# Antibody Fv variants against a DUF4258 domain-containing protein

Target, a DUF4258 domain-containing protein from Euryarchaeota: MEIYLTEHAKLRLKERNIELNEVVNIIKNPKMKFYDIRNRHLIAIGEREKKEGHYLIIAYDRVREGVEVVTVIDTSKSLEKIVSNRVNNARWIRL

Starting Fv, with heavy (H:) and light (L:) chains each numbered sequentially: VH: EVQLQQFGAELVKPGASVKISCKASGYTDDEGYNDWVKQSHGKSLEWIGDIFLGALVIVYNQKFKGKATLTVDKSSSTAYMELRSLTSEDTAIYYCARGPTRAMLHWGQGTSVTVSS VL: DIVMTQSPSSLSVSAGEKVTMSCKSSQSLLRSDSGNNRLAWYQQKPGQPPKLLISGASKRESGVPDRFTGSGSGTDFTLTISSVQAEDLAVYYCQNYNSIVITFGAGTKLELK

A model of the two together, with the target as the first chain:
Amino acid sequence: MEIYLTEHAKLRLKERNIELNEVVNIIKNPKMKFYDIRNRHLIAIGEREKKEGHYLIIAYDRVREGVEVVTVIDTSKSLEKIVSNRVNNARWIRL
Amino acid sequence: EVQLQQFGAELVKPGASVKISCKASGYTDDEGYNDWVKQSHGKSLEWIGDIFLGALVIVYNQKFKGKATLTVDKSSSTAYMELRSLTSEDTAIYYCARGPTRAMLHWGQGTSVTVSS
Amino acid sequence: DIVMTQSPSSLSVSAGEKVTMSCKSSQSLLRSDSGNNRLAWYQQKPGQPPKLLISGASKRESGVPDRFTGSGSGTDFTLTISSVQAEDLAVYYCQNYNSIVITFGAGTKLELK
């Protein structure tokens, strides 16, 4: 699976000490997965292995032979708070 | 090998409806898109709408809201488009397409709809 | 809706010549600064459905000859055929897929002299 990163996503990974393989692993096996109707992105949410109590929220698109990572967010917010707000307002559909 | 089967021709009267089908074989991507495209004779391509197969989310081109209704039967891997209140402006070839992105990878041969006036 | 403008509307060339055709969008098709543009090129031969040649502005689909090159970014895109062959006679369409509503250009018809 080829992975493409925006320059923004590359900088976010560096700033937050997020390894590319962690992003790939969460995309392959997410704790939760959604479709963002408004932006037509896939959303993968997973726990950070090296930062207890944190989640990664990964917005990505499928491309010909892989994925393009658009946004990566590292957060310590509770999963219920993240998801309920986005389901109600941002039109995420659980996959 | 992916194949999208469409029937070749429909002759219909003004004011009637038609429902055209697109059966996919060999297509296993359950997170792909099924698109529908209109092409009037000698004209460009017009996007009608698509279905995201992962959640059956449907988006229409505003021009075709009220004209077209898109559905999918996942068990038979068949997409349908119903066109209602047909006029001569609806005479065209209608293509279905599928792919993992909205860049349309696999295409049917098209269904020619002729609305007699 | 994003308006796609193709030029020229037709080209008449000799076999072996290089052909360049333009596609311009009314809004950027570039996703952030990734270099990934949501622009596709299609070839349509008479009596056939369109065939996807290029996605992501520059990524050739499997089985598409190397003589086809997509280039450009943002709002300005180009399809180049380095040495036109008889089987390349077709109408070429560009397509936006960066917005919710998909839009196509009006096409460039390639003819052989």

All structures and binding effects described here were computed, not measured.

## Variant 1: H:Tyr33Phe, H:Ala55Leu

With H:Tyr33Phe in CDR-H1 and H:Ala55Leu in CDR-H2, the modelled interface deteriorated sharply. Phenylalanine lacked the hydroxyl of H:Tyr33, which had hydrogen-bonded to target Tyr35. Leucine added bulk where alanine had grazed target Ile93 and Leu95. No reliable pose emerged, and either substitution could have been responsible.

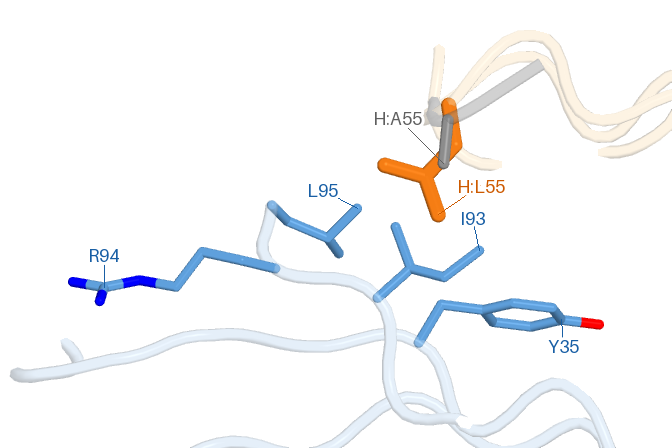
H:Ala55Leu near target Tyr35, Ile93 and Leu95, with the old side chain gray, the new one orange and target residues blue. These views use one predicted model apiece and draw its polar contacts as dashes; a bond that most other predictions lack is treated as absent in the text.

## Variant 2: H:Asp29Lys, L:Glu61Arg

These charge reversals in CDR-H1 and CDR-L2 made the modelled interface deteriorate. H:Asp29 had formed a salt bridge with target Arg62, and L:Glu61 had rested against target Arg64. Repulsion from those arginines was plausible, although the variant could not be placed with confidence.

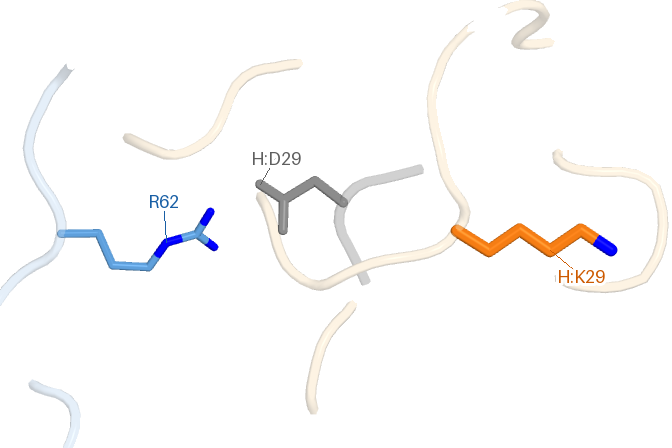
H:Asp29Lys beside target Arg62, overlaid on the parent's pose.

## Variant 3: H:Tyr33Phe, L:Asn36Val, L:Arg38Glu

When H:Tyr33Phe accompanied two CDR-L1 substitutions, the modelled interface deteriorated severely, leaving no dependable pose. Valine could not keep the hydrogen bond from L:Asn36 to target Glu68. Glutamate put a negative charge where L:Arg38 had paired with target Asp61 and Glu68. Both looked unfavorable, but neither was separated from the loss of the tyrosine hydroxyl.

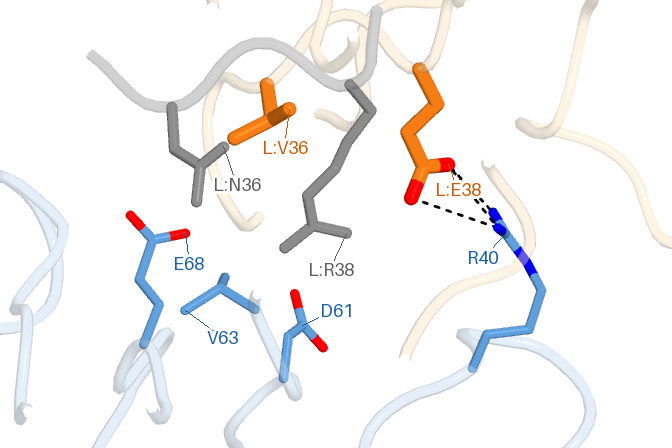
L:Arg38Glu and L:Asn36Val near target Asp61 and Glu68.

## Variant 4: H:Glu31Asp, H:Phe52Met

The modelled interface held steady under H:Glu31Asp in CDR-H1 and H:Phe52Met in CDR-H2. The shorter acid kept the salt bridge to target Lys33 and traded a backbone hydrogen bond to target Arg62 for packing against Arg62 and Leu42. Methionine took over the contact with target Tyr35. Elsewhere, new packing may have offset the lost salt bridge between H:Asp50 and target Arg40. Neither substitution was kept.

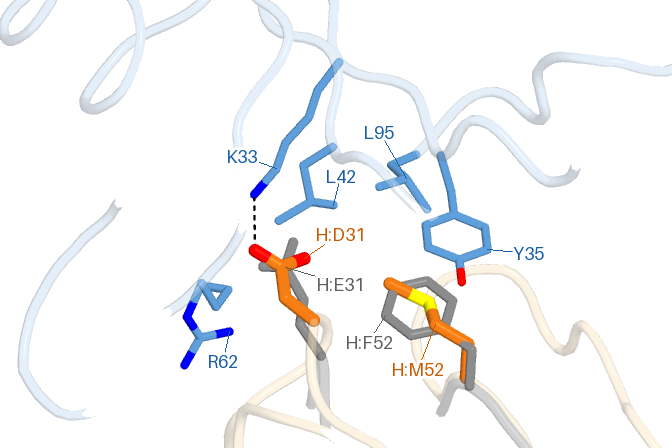
H:Glu31Asp and H:Phe52Met among target Lys33, Tyr35, Leu42 and Arg62.

## Variant 5: H:Tyr33Phe, H:Asp50Thr, L:Arg60Tyr

A large deterioration of the modelled interface followed these substitutions. Besides the H:Tyr33 hydroxyl, they removed the CDR-H2 acid that had paired with target Arg40. L:Arg60 in CDR-L2 had made no lasting contact, so the heavy-chain losses seemed likelier causes, though the pose was too uncertain to tell.

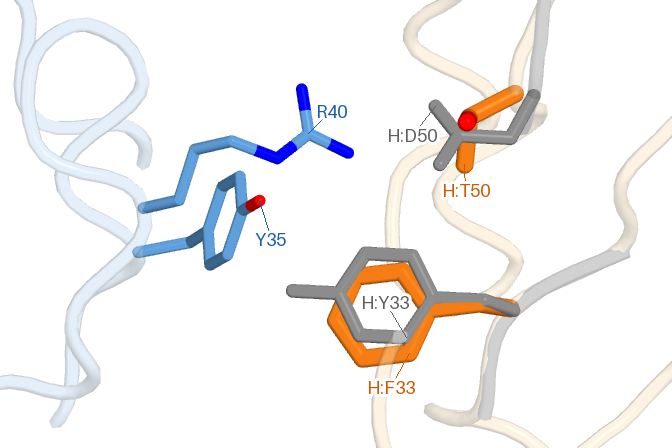
H:Tyr33Phe and H:Asp50Thr by target Tyr35 and Arg40, overlaid on the parent's pose.

## Variant 6: H:Thr101Val, L:Asp33Tyr

H:Thr101Val in CDR-H3 and L:Asp33Tyr in CDR-L1 improved the modelled interface, and this variant became the parent. Valine lay against target Val63, as threonine had. L:Asp33 had hydrogen-bonded to the backbone of target Glu7 and His8. Tyrosine instead made a backbone-to-backbone hydrogen bond with target Ala9 and packed against Ala9, Arg12, Val69, Val70 and Thr71. Covering this largely nonpolar patch probably helped, although neither substitution was tested alone.

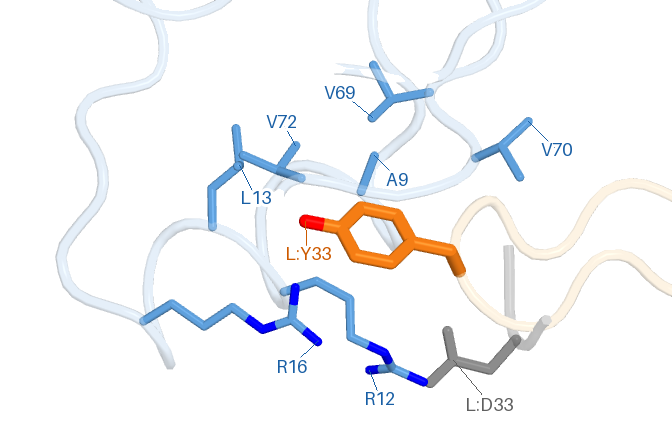
L:Asp33Tyr among target Ala9, Arg12, Val69 and Val70, with the old binder overlaid on the new pose.

## Variant 7: H:Ala55Trp, H:Arg102Tyr, L:Ile100Trp

With aromatics introduced into CDR-H2, CDR-H3 and CDR-L3, the modelled interface deteriorated greatly. H:Ala55 had touched target Ile93, while H:Arg102 and L:Ile100 had both leaned on target Arg40. Crowding by the rings may have outweighed any relief from removing a like charge beside Arg40, but no trustworthy pose was available to check.

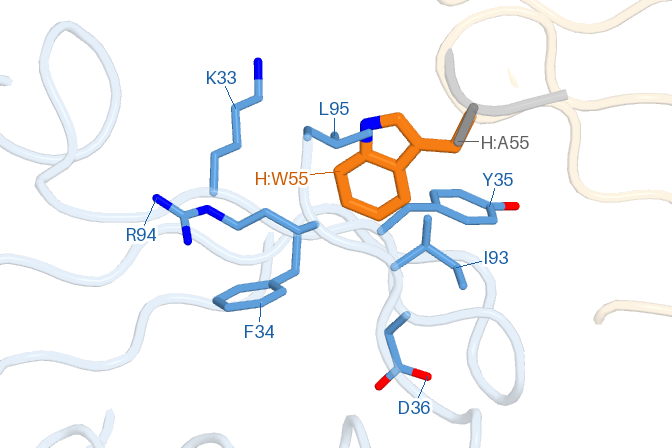
H:Ala55Trp near target Tyr35, Ile93 and Leu95, overlaid on the parent's pose.

## Variant 8: H:Tyr33Leu, H:Phe52Ile, H:Val101Lys, L:Tyr33Ile

The modelled interface deteriorated steeply with this set. It removed the heavy-chain rings lying against target Tyr35 and the light-chain ring on the patch around target Ala9 and Val70. It also put a charge where valine had met target Val63. Lost packing was a reasonable inference, though the complex had no well-defined pose.

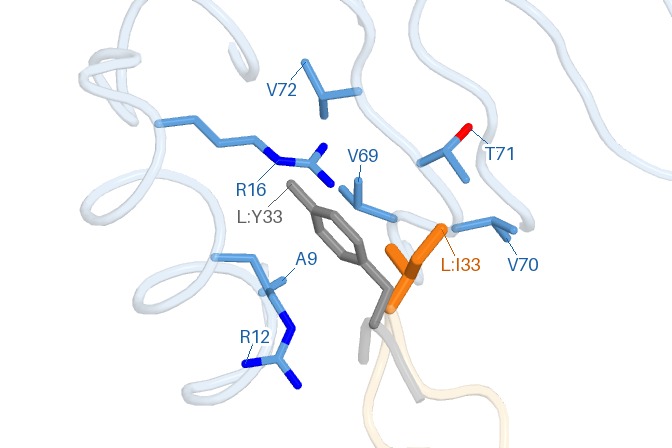
L:Tyr33Ile near target Ala9, Arg12 and Val70, overlaid on the parent's pose.

## Variant 9: H:Glu31Asp, H:Pro100Tyr

Pairing H:Glu31Asp with H:Pro100Tyr in CDR-H3 made the modelled interface deteriorate. Aspartate kept the salt bridge to target Lys33 and touched Leu42, but let go of Arg62. Tyrosine packed against that arginine, which proline had only skimmed. Meanwhile H:Ala55, H:Val57 and H:Val101 lost contact with target Ile93, Ile37 and Val63, respectively, suggesting a poorer overall fit.

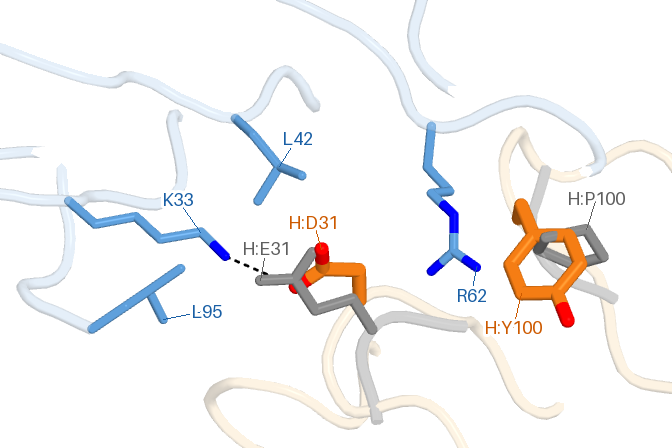
H:Glu31Asp and H:Pro100Tyr near target Lys33, Leu42 and Arg62.

## Variant 10: H:Gly32Trp, L:Ser34Gln

These CDR-H1 and CDR-L1 substitutions left the modelled interface essentially unchanged, and the parent was retained. Despite its size, tryptophan only brushed target Arg62, like glycine before it. Glutamine preserved serine's hydrogen bonds to target Thr6 and Glu68 and packed against Thr6 and Val70. Neighboring L:Tyr33 and L:Asn36 lost some packing, perhaps cancelling the gain.

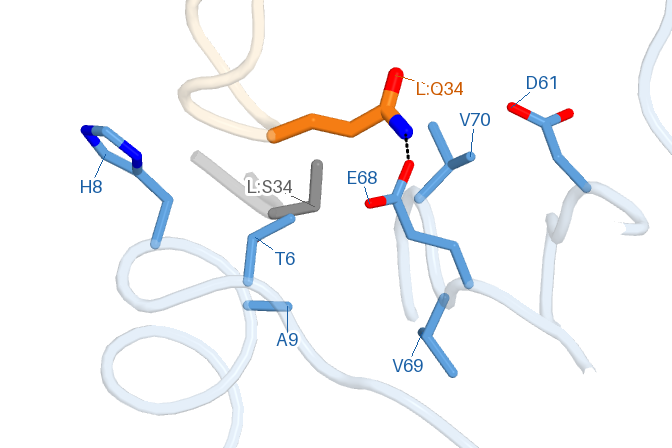
L:Ser34Gln beside target Thr6, Glu68 and Val70.

## Variant 11: H:Tyr33Arg, L:Tyr33Phe, L:Gly35Leu, L:Ile100Leu

The modelled interface stayed about level with these substitutions, and none was carried forward. H:Arg33 gave up the hydrogen bond to target Tyr35 and sat near the like-charged Arg40. In CDR-L1, L:Phe33 lost the backbone bond to target Ala9 but reached Leu13, Arg16 and Val72, while L:Leu35 met target His8. L:Leu100 behaved like isoleucine. The added light-chain packing may have compensated for the heavy-chain loss.

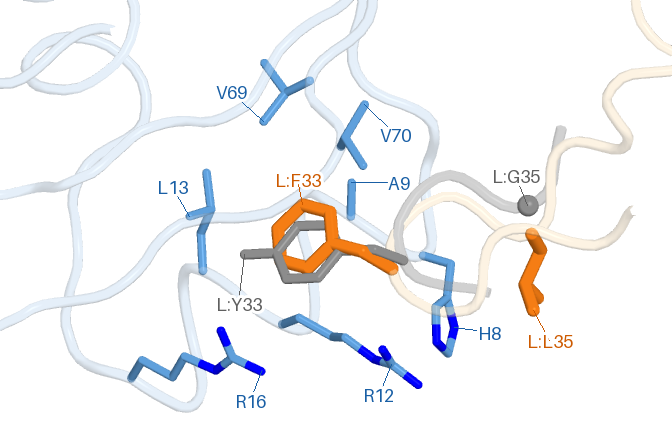
L:Tyr33Phe and L:Gly35Leu among target His8, Ala9, Arg12, Leu13 and Arg16.

## Variant 12: H:Met104Leu, L:Arg31Tyr, L:Arg38Lys, L:Ile100Leu

No clear change in the modelled interface came from this combination, so the parent stood. L:Tyr31 in CDR-L1 kept arginine's hydrogen bond to target His41 and added packing against His41 and Val70. The shorter L:Lys38 lost the salt bridges to target Asp61 and Glu68, a possible counterweight. H:Leu104 in CDR-H3, like methionine, had no stable partner, and L:Leu100 preserved the contacts with target Arg40.

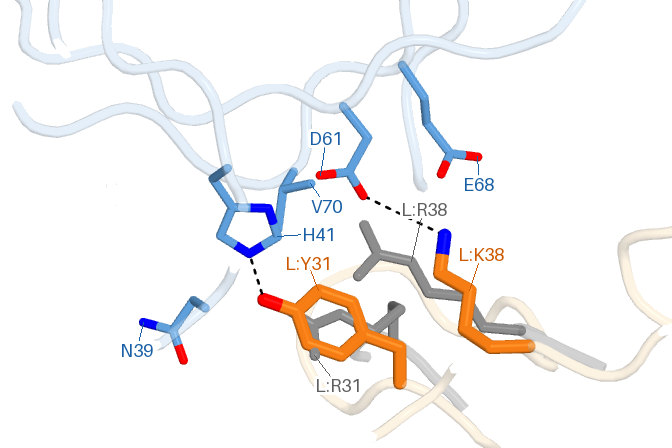
L:Arg31Tyr and L:Arg38Lys near target His41, Asp61, Glu68 and Val70.

## Variant 13: H:Glu31Asp, H:Pro100Tyr, L:Ile100Lys

With L:Ile100Lys added to the pair from variant 9, the modelled interface improved, giving a new parent. H:Asp31 formed salt bridges with target Lys33 and Arg62, and H:Tyr100 spread across target Arg62, Val63 and Arg64.

Only the lysine distinguished this variant from variant 9, so it made the difference in this background. Its own contacts did not explain why: it still packed against target Arg40 and had lost isoleucine's backbone hydrogen bond.

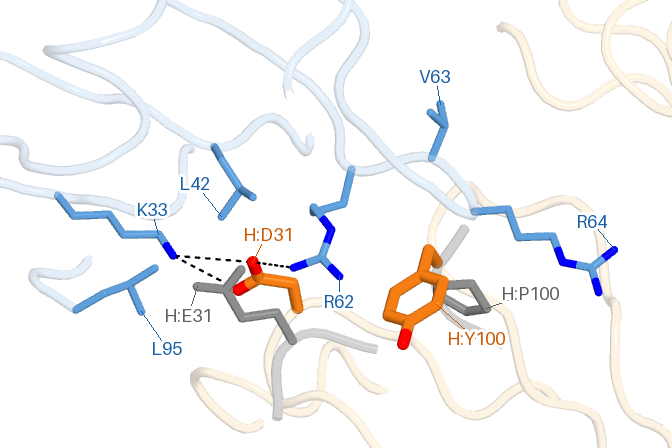
H:Glu31Asp and H:Pro100Tyr with target Lys33, Arg62, Val63 and Arg64.

## Variant 14: H:Tyr33Arg, H:Gly54Ala, L:Ser34Glu, L:Glu61Arg

Under these substitutions the modelled interface deteriorated drastically, and no credible pose remained. In the parent, H:Tyr33 had contacted target Tyr35 and Arg40, L:Ser34 had hydrogen-bonded to target Glu68, and L:Glu61 had paired with target Arg64. Each replacement therefore risked like-charge repulsion. H:Gly54Ala added a methyl group in CDR-H2, near target Leu95, with unknown effect.

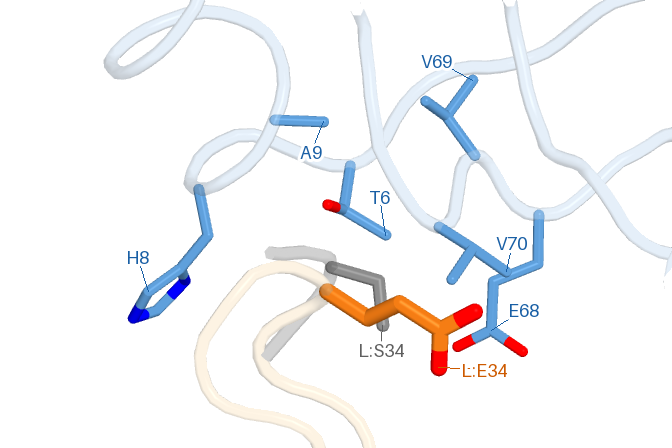
L:Ser34Glu near target Thr6 and Glu68, overlaid on the parent's pose.

## Variant 15: H:Asp29Leu, H:Val57Ile, L:Glu61His

This set caused a large deterioration in the modelled interface. Leucine and histidine lost the salt bridges to target Arg62 and Arg64, respectively. In CDR-H2, H:Ile57 kept valine's contact with target Tyr35 but not Ile37, and L:Tyr33 came away from target Ala9. Together with variant 2, this suggested that at least one of the two acids mattered.

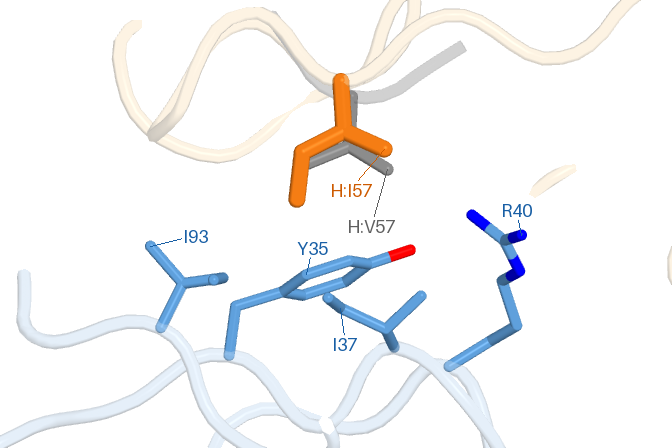
H:Val57Ile beside target Tyr35 and Ile37.

## Variant 16: H:Ala103Leu, L:Arg31Tyr, L:Ser32Tyr, L:Glu61Asp

The modelled interface improved with these four substitutions, and all were kept. L:Tyr31 hydrogen-bonded to and packed against target His41, which the parent's arginine had scarcely reached. L:Asp61 preserved the salt bridge to target Arg64. L:Tyr32 lost serine's backbone bond to target Arg12 and only grazed His8, while H:Leu103 in CDR-H3, like alanine, made no persistent contact.

Elsewhere, H:Tyr100 gained a hydrogen bond to target Arg62, and L:Tyr33 left target Ala9. The His41 contact was a plausible contributor, but it was not isolated, and the same tyrosine had brought no net gain in variant 12.

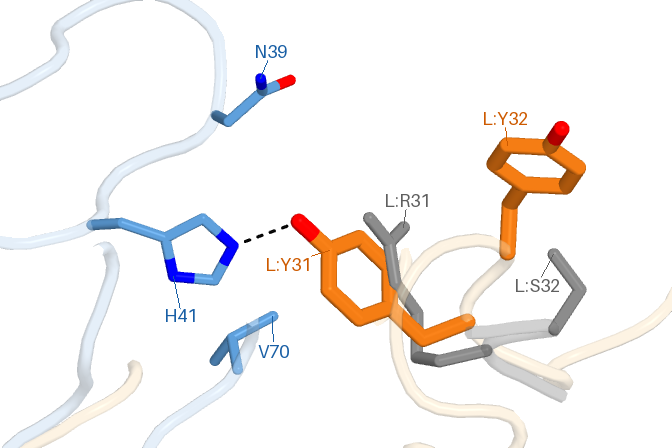
L:Arg31Tyr and L:Ser32Tyr near target Asn39, His41 and Val70, with the old binder overlaid on the new pose.

## The resulting design and the target's preferences

Variant 16 was the best design overall, with a confidently modelled interface that was greatly improved over the start. It combined the substitutions of variants 6, 13 and 16.

Final Fv: VH: EVQLQQFGAELVKPGASVKISCKASGYTDDDGYNDWVKQSHGKSLEWIGDIFLGALVIVYNQKFKGKATLTVDKSSSTAYMELRSLTSEDTAIYYCARGYVRLMLHWGQGTSVTVSS VL: DIVMTQSPSSLSVSAGEKVTMSCKSSQSLLYYYSGNNRLAWYQQKPGQPPKLLISGASKRDSGVPDRFTGSGSGTDFTLTISSVQAEDLAVYYCQNYNSKVITFGAGTKLELK

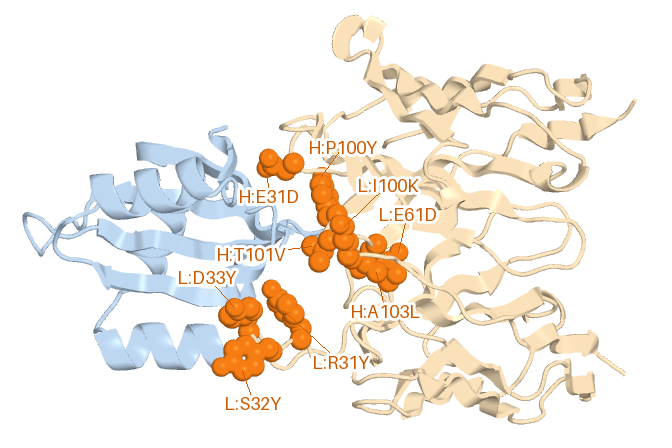
The final complex, with the target pale blue, the binder pale orange and side chains that differ from the start as orange spheres.

The predictions favored acids facing the target's basic residues: H:Asp29 at Arg62, H:Asp31 at Lys33 and Arg62, H:Asp50 at Arg40, and L:Asp61 at Arg64. Conversely, L:Arg38 and L:Lys59 paired with target Asp61 and Glu65.

They also favored aromatic side chains at particular sites: H:Tyr33 and H:Phe52 on target Tyr35, H:Tyr100 on target Arg62 and Val63 when accompanied by L:Lys100, and L:Tyr31 on target His41. L:Tyr33 arrived with an improvement, though its final contact was a backbone hydrogen bond to target His8. Compact nonpolar residues at H:Ala55, H:Val57 and H:Val101 supplied further packing.

The predictions disfavored combinations that removed or reversed the paired acids, reversed L:Arg38 or enlarged H:Ala55. Replacing H:Tyr33 accompanied a large deterioration in every case except variant 11. Because substitutions always came in groups, these preferences applied more firmly to combinations than to single residues.